Designing a minibinder against a bacterial sensor protein

A lone tyrosine stands out among the aliphatic, polar and charged side chains of a mostly helical site on the target, a sensor protein from Pseudomonadota.

Target sequence: MAHHHHHHMGTLEAQTQGPGSMSFRVIEREPRAQRVALQLVAIVKLTRTALLYSDPDLRRALLQDLESNEGVRVYPREKTDKFKLQPDESVNRLIEHDIRSRLGDDTVIAQSVNDIPGVWISFKIDDDDYWVALDRDQLDTVTG

Starting sequence of the 81-residue minibinder: MKKNFKKILIEVLKPLLKPVLSFFNKDFKDDFEKFLSAEDLSFDDLKKKTKKFLKKIKKEYSDGESEEFKKILKDLEDILD

Folding the sequences together gives this model.
């Protein structure tokens, strides 16, 4: 039975002790963290694209529709918004690094904004700042 | 996450395609409607099918379309890579 990595192979853990074992663990976490980051980036970029190319008069209606019917909440970001960052853990650092490399270094990723929990990611359209908010239940792998 | 991605993708595609749907034949319109109504596609399958639709649109309308239309298609292709 060609099982790739469990204790039946035994060798996965035994042969990786030492400096290589640290690289091996990073490799396993990095692909999963990368997949989560890419999904979040795609959602933010698609949302931005939908707003950017919508008629300015219809933009408010689009935002209301996304919130009411699609489970994606978009808010204007205010300078007075209070946000709480994700816990400082290695998986979160990898995910946030990948997100910022694609969305920009000034992107904020938060676990709550104004005491509303979720997965919050900031973005810009011209001079206007926004948040995309997703329920943590819909993204149960974000913290993983 | 794949459900949210599909919903947002549909919201982007509708305004893009609505002005040019009259130029597509019936077979393409039927295929596009099937794609919009498709259930539980994986995240990767949604990306692949959307890429195919964008390539087909680009191939049929790459000549003579506005620069804005071409830019929107390029932005969507970049997101799906």
């Amino acid at each position: 039975m060609a099982h790739h990595h469990h204790h039946h192979m035994g060798t996965l853990e035994a042969q990786t002790q030492g400096p290589g074992s640290m690289s091996f663990r990073v490799i396993e976490r990095e692909p999963r963290a990368q997949r989560v980051a890419l999904q979040l980036v795609a959602i933010v970029k698609l949302t931005r694209t939908a707003l950017l190319y919508s008629d300015p008069d219809l933009r408010r209606a689009l935002l209301q529709d996304l919130e009411s019917n699609e489970g994606v909440r978009v808010y204007p970001r205010e300078k007075t918004d209070k946000f709480k960052l994700q816990p400082d853990e290695s998986v979160n650092r990898l995910i946030e690094h990948d997100i910022r490399s694609r969305l920009g270094d000034d992107t904020v990723i938060a676990q709550s904004v104004n005491d509303i929990p979720g997965v919050w990611i900031s973005f810009k359209i011209d001079d206007d700042d926004y948040w995309v908010a997703l329920d943590r239940d819909q993204l149960d792998t974000v913290t993983g | 996450m794949k459900k949210n991605f599909k919903k947002i993708l549909i919201e982007v595609l509708k305004p893009l395609l609505k002005p040019v749907l009259s130029f597509f034949n019936k077979d393409f319109k039927d295929d596009f409607e099937k794609f919009l109504s498709a259930e539980d596609l994986s995240f990767d399958d949604l990306k692949k099918k959307t890429k195919k639709f964008l390539k087909k649109i680009k191939k049929e309308y790459s000549d003579g379309e506005s620069e804005e239309f071409k830019k929107i298609l390029k932005d969507l292709e970049d997101i799906l890579d």

All structures and outcomes here are computed predictions, not measurements.

In the starting model, the binder's first helix lies against target I43, L46, A50 and V72, while its fourth helix reaches from the tyrosine, target Y53, to target A42. Each candidate is made by mutating the best design so far, and its mutations are carried forward only if it improves on that design.

1. Q: Does the candidate with V to W at position 12 bind more tightly than the starting design? A: No, predicted binding is weaker. Binder V12, in the first helix, rests against target A50, and with tryptophan there the binder cannot be placed reliably. A close fit over a small alanine probably leaves too little room for so large a ring.

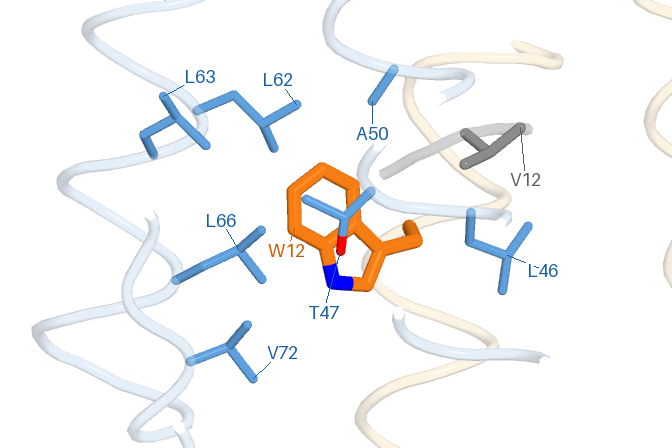
V to W at binder position 12, with the old side chain gray, the new one orange, and target residues including L46, A50 and L66 blue. Dashes in these pictures mark polar contacts in a single prediction; only those that persist from model to model count as bonds in the text.

2. Q: With F to I at position 43, is binding tightened or loosened? A: Loosened, by the look of the prediction. Binder F43, in the third helix, lies against target Q39. The candidate has no dependable docking arrangement, but a shorter, branched side chain may cover the glutamine less well than a flat ring does.

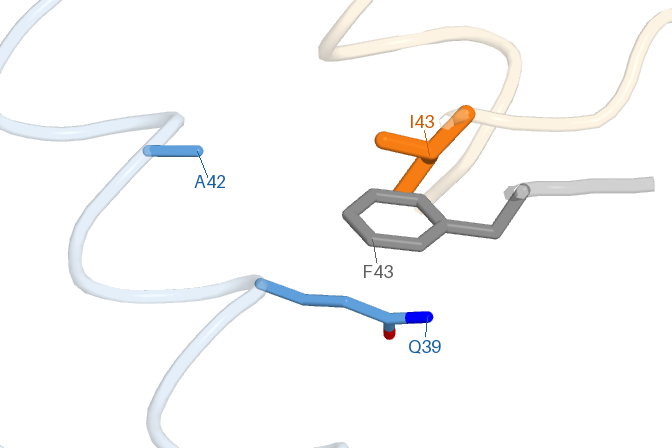
F to I at binder position 43, with target Q39 and A42.

3. Q: Is binding impaired by M to F at position 1? A: Yes, it is predicted to be impaired. Binder M1, in the loop before the first helix, nestles among target Q39, L40, I43 and L139, and its backbone hydrogen-bonds to that of target Q138. Phenylalanine leaves the binder's placement uncertain, perhaps because a rigid ring cannot follow the contours that flexible methionine can.

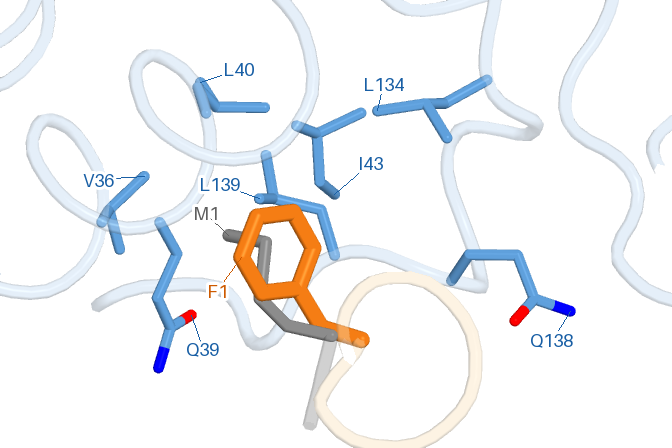
M to F at binder position 1, among target Q39, L40, I43, Q138 and L139.

4. Q: Does I to M at position 79 favor or disfavor binding? A: It disfavors binding in the model. Binder I79, in the fourth helix, touches target A42, K45 and L46. Methionine is also hydrophobic, yet no trustworthy complex emerges, so there are no new contacts to explain the loss.

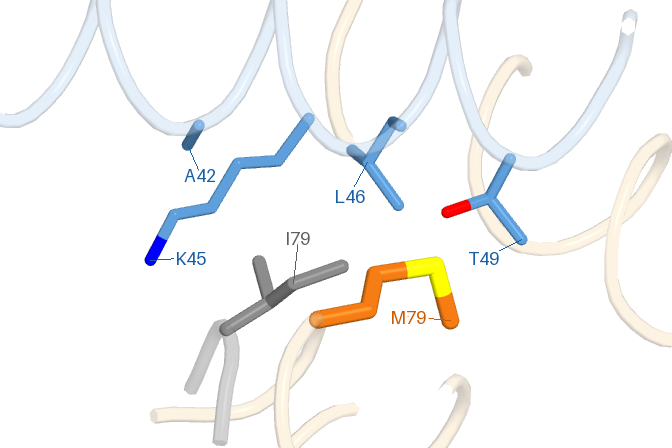
I to M at binder position 79, beside target A42, K45, L46 and T49.

5. Q: Does F to A at position 43 make the binder hold the target more tightly? A: No, computed binding is weaker. Alanine removes the ring that meets target Q39, and the binder's position becomes doubtful. Since isoleucine also falls short, the reach or flat face of phenylalanine seems to matter. The starting design remains the best design so far.

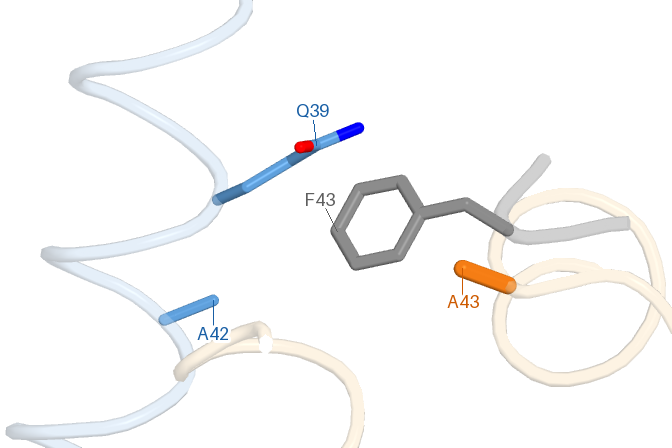
F to A at binder position 43, laid onto the earlier design's pose, with target Q39 and A42.

6. Q: Is binding tightened or loosened by I to D at position 79? A: Tightened, according to the prediction. Binder D79 gives up isoleucine's contact with target A42, stays against K45 and L46, and adds a hydrogen bond to target T49. A carboxylate plausibly suits a spot bordered by a hydroxyl and a lysine. Elsewhere, binder I8, L16 and F43 pick up target E70, A50 and L38, respectively, while binder M1, N4 and I8 part from target I43, V72 and L46. D79 is carried forward.

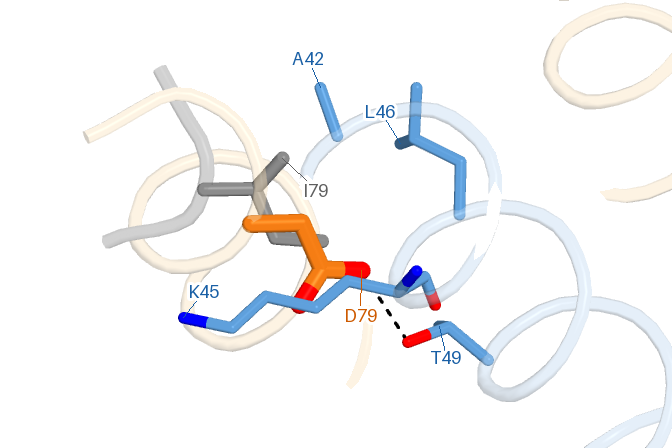
I to D at binder position 79, with target A42, K45, L46 and T49.

7. Q: Does I to T at position 72 impair binding? A: Yes, predicted binding is severely impaired. Binder I72, in the fourth helix, leans on target Y53, and with threonine the model finds no convincing way to dock the binder. A smaller, more polar side chain is probably a poor cover for the tyrosine ring.

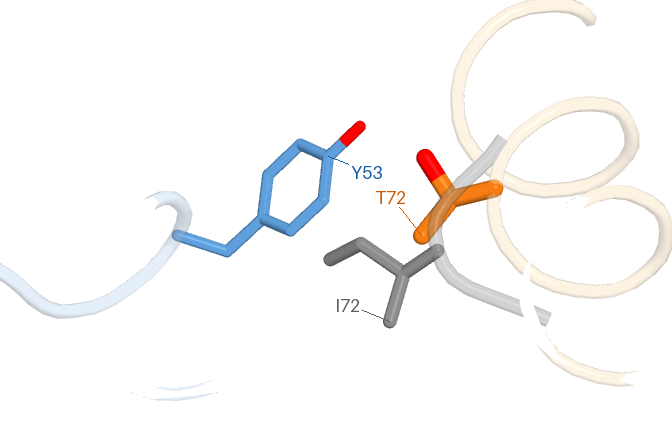
I to T at binder position 72, laid onto the earlier design's pose, with target Y53.

8. Q: Is binding favored or disfavored by P to L at position 15? A: It is favored in the model. Binder P15, in the first helix, only grazes target L62, whereas leucine settles against both target L58 and L62. Added hydrophobic contact may be responsible, as may relief from having a proline within a helix. Binder N4 also hydrogen-bonds to target Q138, and binder I8 leaves target E70. L15 is kept.

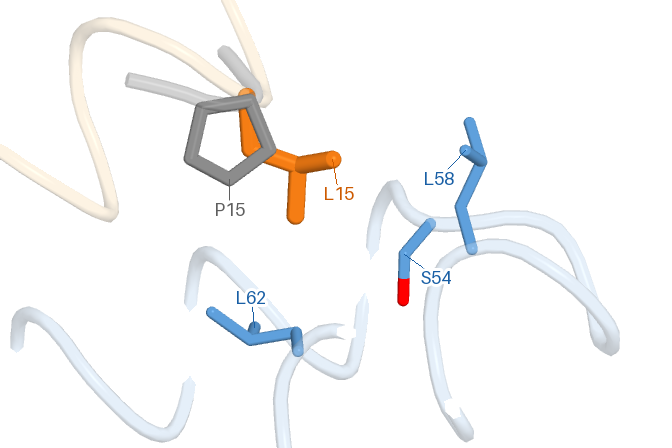
P to L at binder position 15, near target S54, L58 and L62.

9. Q: Does the candidate with N to Y at position 4 bind more tightly than the best design so far? A: Yes, it is predicted to bind more tightly. Binder N4, early in the first helix, offers a hydrogen bond to target Q138, while tyrosine spreads across target G71, V72 and Q138. The ring likely buries surface that asparagine leaves open. The backbone of binder K2 also gains a hydrogen bond to target Q39, and binder L80 meets target L46. Y4 joins L15 and D79.

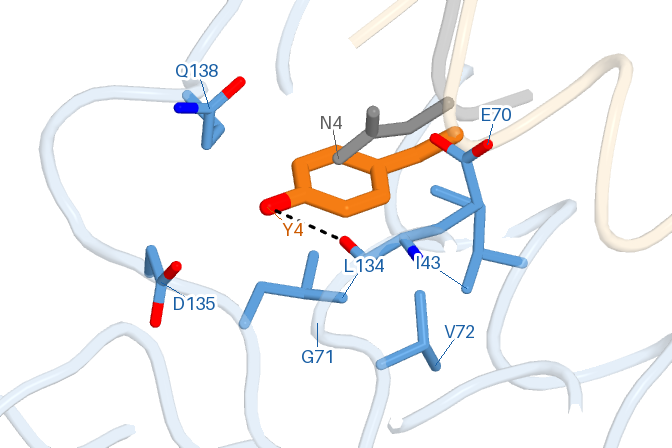
N to Y at binder position 4, with target I43, G71, V72 and Q138.

10. Q: With M to L at position 1, does binding tighten or loosen? A: Seemingly neither, as modelled. Leucine keeps methionine's contacts with target Q39 and L40 but trades target L134 and L139 for V36. Binder L16 loses target T49 and A50, and binder L80 loses target L46. Leucine appears to fit where the larger phenylalanine does not, but it brings no gain, so M1 stays.

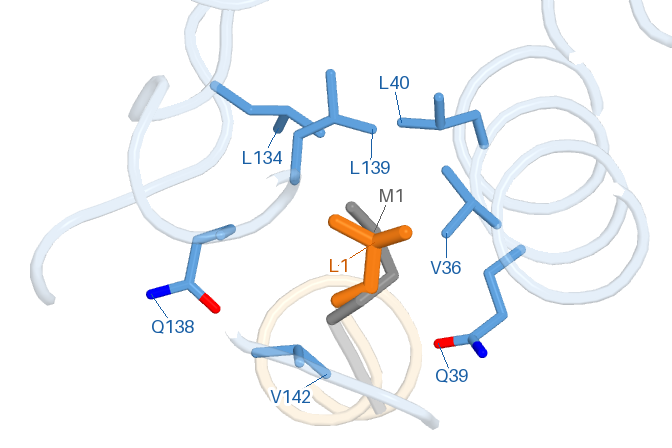
M to L at binder position 1, among target V36, Q39, L40, L134 and L139.

11. Q: Is binding impaired by K to R at position 2? A: No, it is expected to be preserved. At the start of the first helix, either residue hydrogen-bonds to target Q39 through its backbone, which presumably explains why exchanging positive side chains matters little. K2 stays.

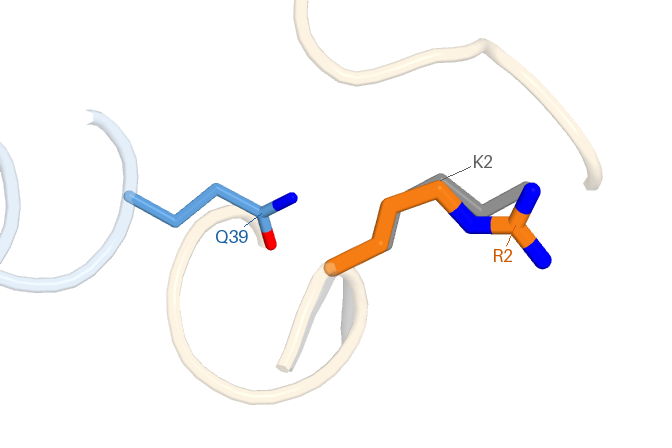
K to R at binder position 2, with target Q39.

12. Q: Does I to E at position 8 favor or disfavor binding? A: It strongly disfavors predicted binding. Binder I8, in the first helix, sits in a hydrophobic patch formed by target I43, L46 and L66. The glutamate candidate yields no reliable complex, probably because burying a charge among these side chains strips away its water without supplying a partner.

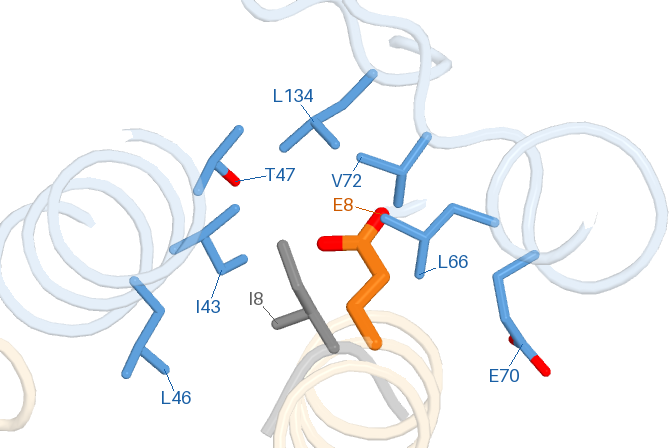
I to E at binder position 8, laid onto the earlier design's pose, with target I43, L46 and L66.

13. Q: Does F to M at position 5 give a tighter binder? A: No, modelled binding is weaker. Binder F5, in the first helix, spans target A42, I43 and L46, and methionine misses I43, suggesting that the ring's breadth matters. Binder K7 gains a salt bridge with target D65, but binder M1, K2 and L15 lose their respective links to target L40, Q39 and L58.

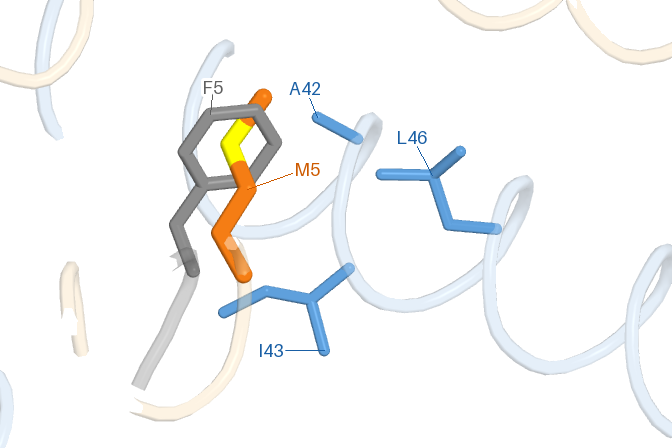
F to M at binder position 5, with target A42, I43 and L46.

14. Q: With K to R at position 7 and I to L at position 72 together, is binding tightened or loosened? A: Tightened, going by the prediction. In the first helix, binder K7 only brushes target N69, whereas arginine forms a salt bridge with target D65 and hydrogen-bonds to its backbone, a pairing suited to the broad guanidinium group. Binder L72 maintains isoleucine's contact with target Y53 and adds a hydrogen bond to it through the backbone. Binder Y4 shifts from target G71 and Q138 to touch I43 and hydrogen-bond to T47. Binder M1 regains target I43, while binder K2 loses its bond to target Q39. Neither mutation is tested alone, so the credit cannot be divided, and both are carried forward.

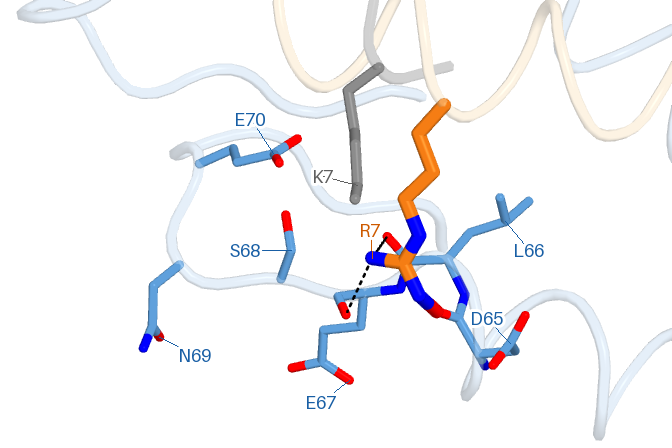
K to R at binder position 7, with the target stretch from D65 to E70.

15. Q: Does binding suffer with F to Q at position 5? A: Yes, it is greatly impaired in the model. Glutamine touches target Q39 and A42 but abandons the ring's contacts with I43 and L46. Among other shifts, binder Y4 swaps its hydrogen bond from target T47 to Q138, and the salt bridge from binder R7 to target D65 breaks. Taken with methionine, this suggests that the position needs both bulk and hydrophobicity.

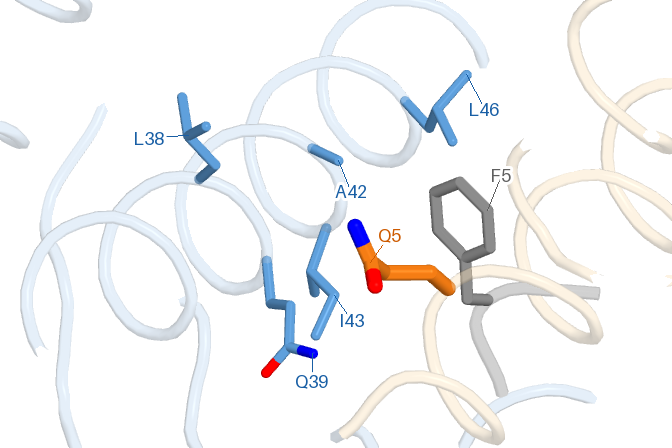
F to Q at binder position 5, near target Q39, A42, I43 and L46.

16. Q: Is D to V at position 79 favorable or unfavorable for binding? A: It is predicted to be highly unfavorable. Valine still touches target K45 and L46 but cannot reproduce aspartate's hydrogen bond to target T49. Contacts also rearrange around binder M1, and binder Y4 loses its bond to target T47. Isoleucine, methionine and valine all trail aspartate here, which points to a preference for a polar partner.

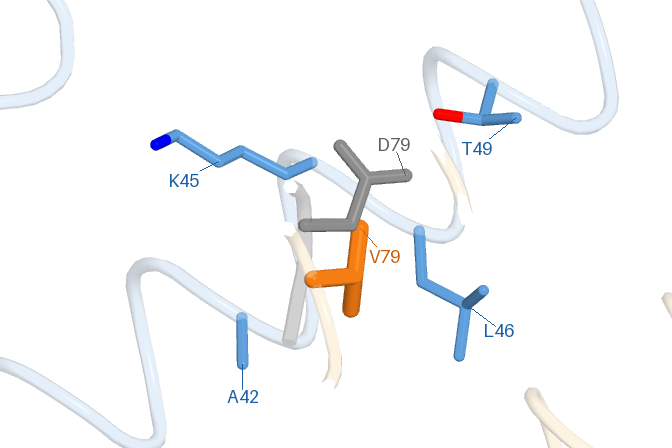
D to V at binder position 79, beside target A42, K45, L46 and T49.

The best design overall is candidate 14, which is predicted to bind far better than the start, with a confidently modelled interface. It carries N to Y at position 4, K to R at position 7, P to L at position 15, I to L at position 72 and I to D at position 79.

Final sequence: MKKYFKRILIEVLKLLLKPVLSFFNKDFKDDFEKFLSAEDLSFDDLKKKTKKFLKKIKKEYSDGESEEFKKLLKDLEDDLD

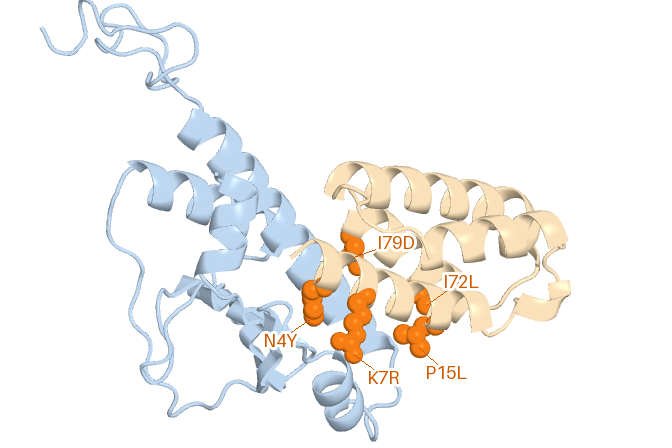
The whole final complex, with the target pale blue, the binder pale orange and the side chains that differ from the start as orange spheres.

The predictions favor a binder whose first helix covers the hydrophobic surface around target I43, L46, A50 and L66. That means phenylalanine at binder position 5, a nonpolar isoleucine at 8 and a compact valine at 12. Tyrosine at 4 and leucine at 15 extend this face, with the leucine ending up against target Y53 in the final model. Near target Q39, the models prefer methionine or leucine at binder position 1 and phenylalanine at 43.

Around that core, they favor a hydrophobic side chain at binder position 72 against target Y53, and an aspartate at 79 that can hydrogen-bond to target T49. Arginine at binder position 7, facing target D65, is supported only in combination with leucine at 72. The predictions argue against large rings at binder positions 1 and 12, a negative charge at 8, polar replacements at 5 and 72, loss of the ring at 5 or 43, and a purely hydrophobic side chain at 79.